Mutating an antibody Fv against a PhoU domain protein

The target, a PhoU domain-containing protein from Chloroflexota: MSEIALLRQQIEFELVAMRRGLTGLASGRARHDFIHASMSRIGTCQDHLAHHLGDNTATMMVCQIYIDTMEQVLPQE

The starting Fv, numbered sequentially along each chain: VH: EVKLVESGGGLGQPGGSLRLSCATSGFTFSHRIMNWARQPPGKALEWLGFIRSEALGNTTEYSASVKGRFTISRDNSQGILYLQMNTLRAEDSATYYCARDYLFRLDYWGQGTSVTVSS VL: DVLMTQTPLSLPVSLGDQASISCRFSQSDSETYIEIDPEWYLQKSGQSPKLLIYKTSERASGVPDRFSGSGSGTDFTLKISRVEAEDLGVYYCFQNILLPYTFGGGTKLEIK

The site was mostly helical and drew on two stretches of the target. The light chain covered the N-terminal stretch, Met1 to Glu12. The heavy chain lay along Met60 to Gln72, its CDR-H3 also reaching across to the target's Arg8 and Glu12. All structures and effects described here came from computation, not from experiment.

The first round combined heavy p.Arg52Met/light p.Ile34Phe. The arginine had rested against target Met60, and the isoleucine against Ile4. The pair came out behind the starting design in the prediction. Both contacts survived and the phenylalanine also reached target His52, but heavy Tyr102 and light Asp37 lost hydrogen bonds to the target backbone, and heavy His31 stopped packing against Glu71. The replacements may have shifted the Fv a little.

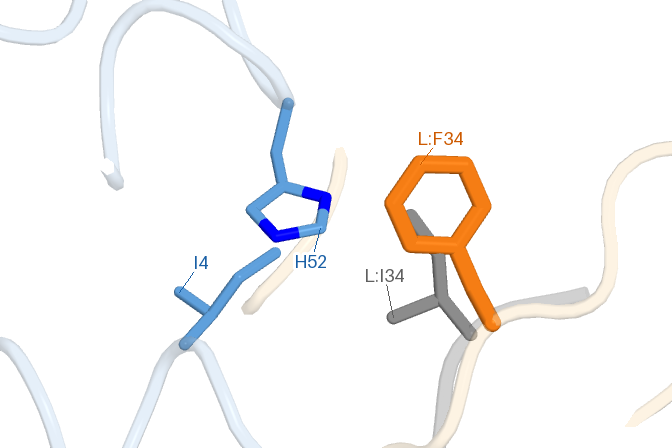
Light p.Ile34Phe beside target Ile4 and His52, with the old side chain gray, the new one orange and target residues blue. Throughout, dashed lines are the polar contacts of just the one model drawn; only those that persist from model to model count as bonds in the text.

Next came heavy p.Phe104Asp/light p.Asp37Arg. Phe104 had nestled among target Arg8, Met61 and Ile65, while Asp37 had touched Met1 and Ala5 and hydrogen-bonded to Ser2. The predicted loss was large, and no reliable binding mode emerged. A small carboxylate probably could not replace a ring on that greasy surface, even with Arg8 nearby, though the light-chain charge reversal could also have contributed.

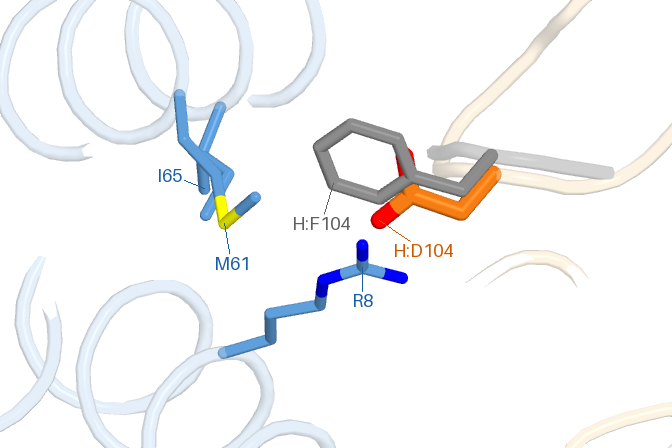
Heavy p.Phe104Asp laid onto the parent's pose, with target Arg8, Met61 and Ile65.

Heavy p.Phe104Trp/light p.Ile36His changed the same ring, along with an isoleucine that only grazed target Ser2. This variant was expected to be a weaker binder. Tryptophan kept the phenylalanine's partners and histidine still grazed Ser2, but light Asp37 let go of that serine. The larger ring found nothing new to touch and may have fitted less comfortably.

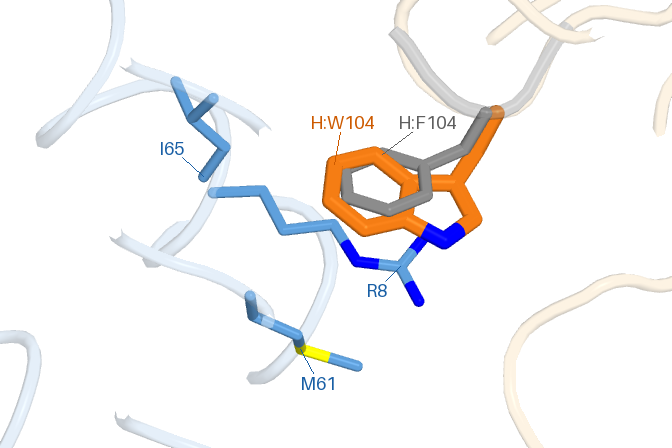
Heavy p.Phe104Trp with target Arg8, Met61 and Ile65.

In heavy p.Leu103Asp/light p.Ile97Phe, the leucine had lain against target Glu12 and Asp68, its backbone hydrogen-bonded to the latter, and the isoleucine had contacted Ile4. The predicted effect was strongly negative, leaving the Fv without a convincing placement. An aspartate between two target carboxylates would likely be repelled, and the phenylalanine may have added crowding.

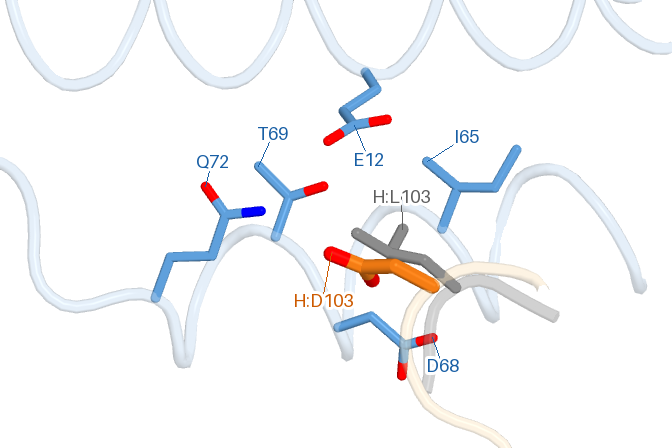
Heavy p.Leu103Asp laid onto the parent's pose, with target Glu12, Ile65, Asp68, Thr69 and Gln72.

The fifth round tried heavy p.Arg32Lys/light p.Ile97Asp. Arg32 had formed salt bridges with target Asp68 and Glu71, and Ile97 had leaned on Ile4. Together the mutations were predicted to be harmful. Lysine preserved the bridges, whereas aspartate traded Ile4 for a hydrogen bond to Ser2. Light Ile34 also left Ile4, and heavy Tyr102 and light Asp37 lost their bonds to the target backbone. Uncovering the hydrophobic Ile4 seemed the likeliest cost.

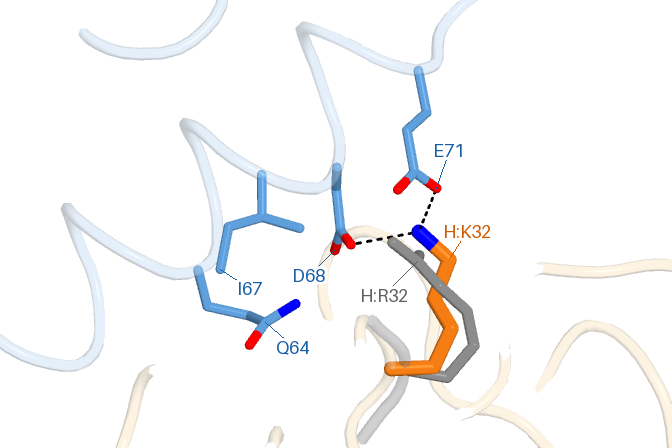
Heavy p.Arg32Lys with target Gln64, Ile67, Asp68 and Glu71.

Heavy p.Leu56Glu/light p.Tyr101Met replaced a leucine lying on target Met60 and a tyrosine with no persistent target contact. The design fell far behind in the prediction and could not be docked with confidence. A charge against methionine may have been unfavorable, or the tyrosine may have been supporting the Fv's own loops.

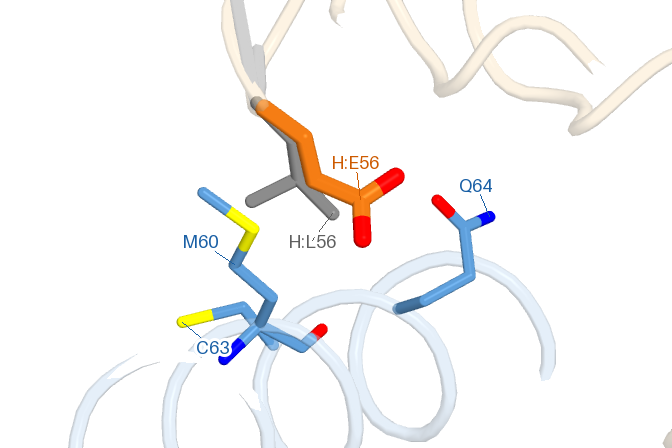
Heavy p.Leu56Glu laid onto the parent's pose, with target Met60, Cys63 and Gln64.

Round seven tested heavy p.Arg32Lys/p.Tyr102Leu. The arginine had bridged target Asp68 and Glu71; the tyrosine had packed against Asp68 and hydrogen-bonded to its backbone and to Gln72. This pair came out ahead in the prediction and became the parent. Lysine again held the salt bridges, and leucine sat against Asp68 and Gln72 without hydrogen bonds. A compact nonpolar side chain may have suited that spot better, but neither mutation was tested alone. Lysine's presence here did suggest that the light-chain aspartate had been the trouble in round five.

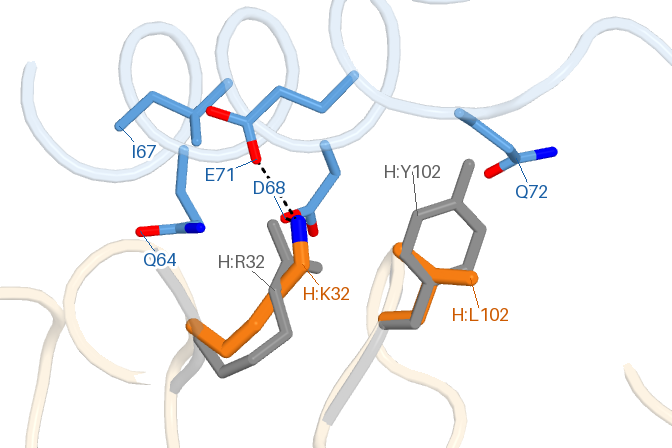
Heavy p.Arg32Lys/p.Tyr102Leu with target Gln64, Ile67, Asp68, Glu71 and Gln72.

On that background, heavy p.Phe104His/light p.Ile97His altered the ring on target Arg8, Met61 and Ile65 and the isoleucine on Ile4. A much weaker binder was expected, and the modelled complex was unreliable. Histidine is more polar than either original residue, so both patches probably lost good nonpolar cover.

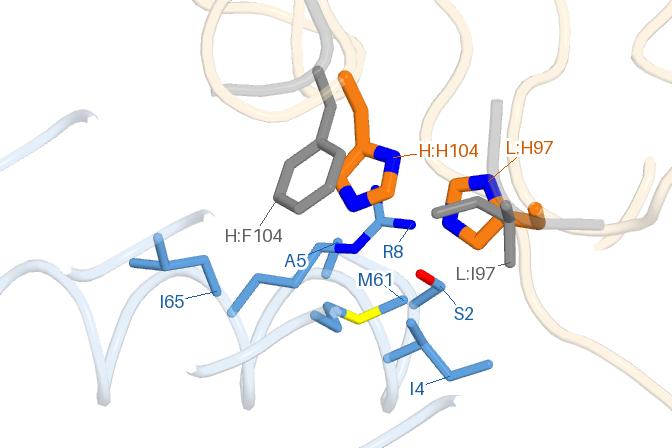
Heavy p.Phe104His/light p.Ile97His laid onto the parent's pose, with target Ile4, Arg8, Met61 and Ile65 among the neighbors.

Heavy p.Leu56Asn/light p.Asn96Thr followed. In the parent, Leu56 touched target Met60 and Cys63, and the backbone of Asn96 hydrogen-bonded to Arg8. The predicted effect was positive, and both mutations were carried forward. Asn56 kept the packing and added a hydrogen bond to the Met60 backbone, Thr96 retained the bond to Arg8, and light Ile97 gained Ala5. A short neutral amide plausibly suited position 56 in a way the longer, charged glutamate had not, although the threonine may share the credit. Light Asp37 lost Ser2 here too, so that loss was a doubtful explanation for earlier setbacks.

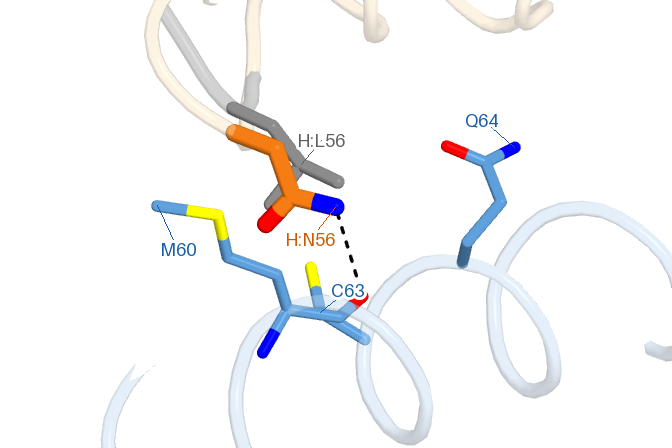
Heavy p.Leu56Asn with target Met60, Cys63 and Gln64.

With heavy p.Ile33Glu/light p.Ile36Leu, the isoleucines in question had packed against target Gln64 and brushed Ser2, respectively. The prediction put this variant well behind the new parent, with no trustworthy arrangement of the partners. Burying a charge against Gln64 was the more obvious suspect, though not an isolated one.

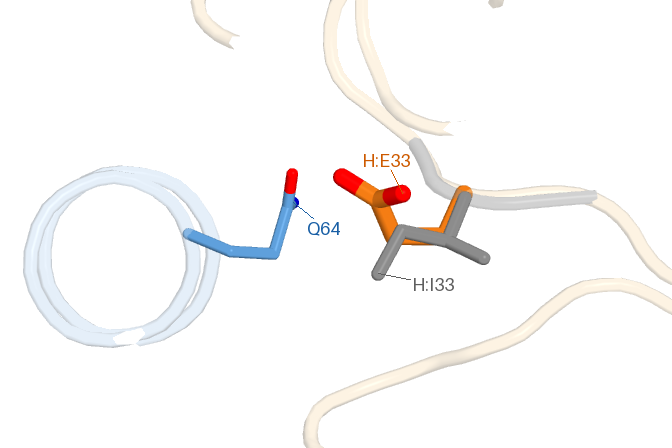
Heavy p.Ile33Glu laid onto the parent's pose, with target Gln64.

Light p.Thr32Asn/p.Leu99Val involved residues that had made no lasting contact with the target. The pair was predicted to be very harmful, and the binding mode became uncertain. The contacts offered no explanation; a change in loop shape was one possibility.

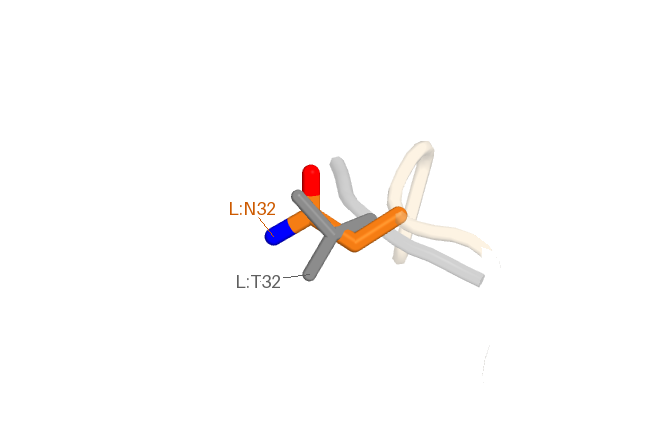
Light p.Thr32Asn laid onto the parent's pose, with no target residue near enough to draw.

In round twelve, heavy p.Thr59Arg/light p.Asp37Asn changed a threonine at the fringe of target Met60 and an aspartate that by then touched only Ala5. A large predicted loss followed, without a dependable model of the complex. Such sparse contacts explained little, though both mutations added net positive charge and arginine added bulk.

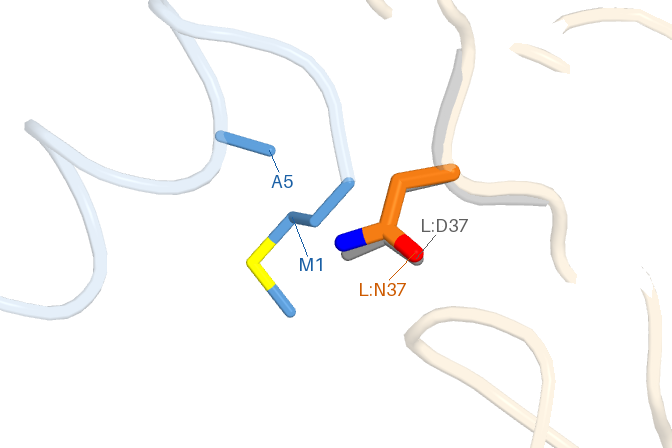
Light p.Asp37Asn laid onto the parent's pose, with target Met1 and Ala5.

Heavy p.Asp101Tyr/p.Leu103Asp fell within CDR-H3. Asp101 had scarcely reached target Asp68, while Leu103 had contacted Glu12, Ile65 and Asp68. The variant was expected to bind far more weakly and had no well-defined position on the target. As in round four, repulsion from the acidic neighbors seemed likely, and the tyrosine could also have distorted the loop.

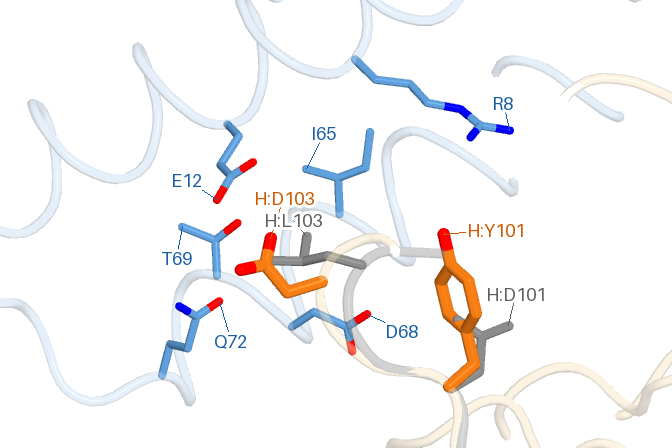
Heavy p.Asp101Tyr/p.Leu103Asp laid onto the parent's pose, with target Arg8, Glu12, Ile65 and Asp68 among the neighbors.

Then came heavy p.His31Asp/p.Ser53Pro. His31 had packed against target Ile67 and Glu71, hydrogen-bonding to Glu71 and, through its backbone, to Gln64; Ser53 had also bonded to Gln64. The predicted effect was sharply negative, and no credible complex was obtained. Aspartate would presumably repel Glu71, while proline has no hydrogen-bond donor to offer Gln64.

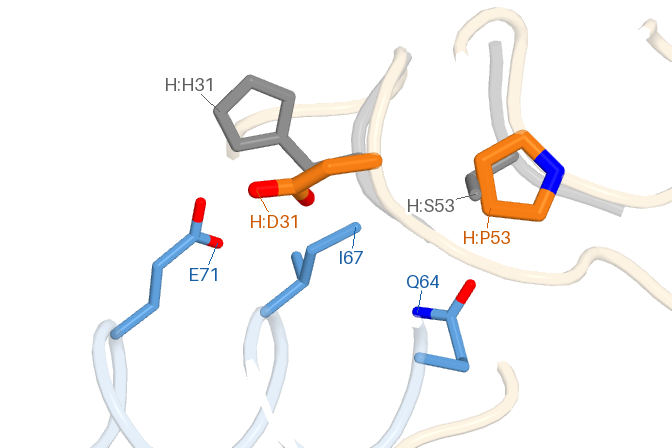
Heavy p.His31Asp/p.Ser53Pro laid onto the parent's pose, with target Gln64, Ile67 and Glu71.

Light p.Ile36Phe/p.Ile97Val enlarged the residue skimming target Ser2 and shortened the one against Ile4 and Ala5. It came out far behind in the prediction, its docking uncertain. Valine may have left a gap, or phenylalanine may have disturbed CDR-L1.

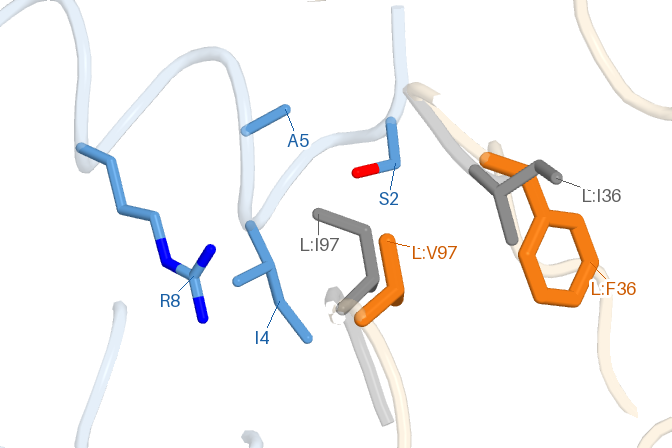
Light p.Ile36Phe/p.Ile97Val laid onto the parent's pose, with target Ser2, Ile4, Ala5 and Arg8.

The best design was therefore the round-nine parent, carrying heavy p.Arg32Lys/p.Leu56Asn/p.Tyr102Leu and light p.Asn96Thr. It was expected to be a stronger binder than the starting Fv, with moderate confidence in its modelled interface.

Its sequence was: VH: EVKLVESGGGLGQPGGSLRLSCATSGFTFSHKIMNWARQPPGKALEWLGFIRSEANGNTTEYSASVKGRFTISRDNSQGILYLQMNTLRAEDSATYYCARDLLFRLDYWGQGTSVTVSS VL: DVLMTQTPLSLPVSLGDQASISCRFSQSDSETYIEIDPEWYLQKSGQSPKLLIYKTSERASGVPDRFSGSGSGTDFTLKISRVEAEDLGVYYCFQTILLPYTFGGGTKLEIK

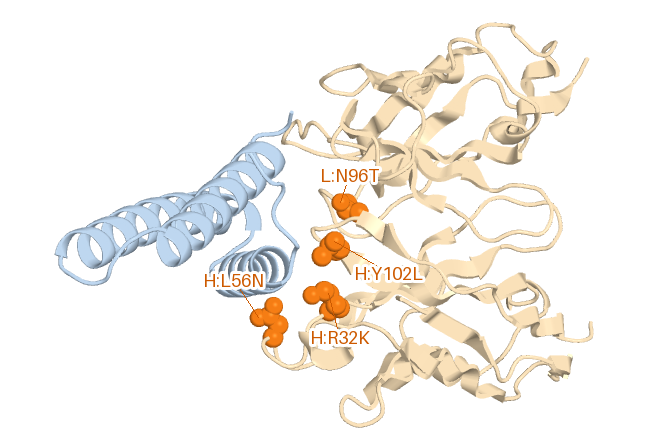
The final complex, with the target pale blue, the binder pale orange and side chains differing from the start as orange spheres.

Overall, the predictions favored close-fitting nonpolar side chains across the middle of the site: heavy Phe104 on target Arg8, Met61 and Ile65, heavy Leu102 and Leu103 around Asp68, heavy Ile33 on Gln64, and light Ile97 on Ile4 and Ala5. Around these, the best model paired positive charges with the target's acids, heavy Lys32 with Asp68 and Glu71 and light Lys55 with Glu12. It used heavy His31, Ser53 and Asn56 for hydrogen bonds to Glu71, Gln64 and the Met60 backbone, and the backbone of light Thr96 for Arg8.

The clearest thing to avoid was a new carboxylate at the interface, since every variant that introduced one was predicted to lose ground. Replacing heavy Phe104 or light Ile97 never gave a predicted gain, and residues with little target contact were not automatically safe to change. Because mutations always came in pairs, these preferences remained inferences about individual positions.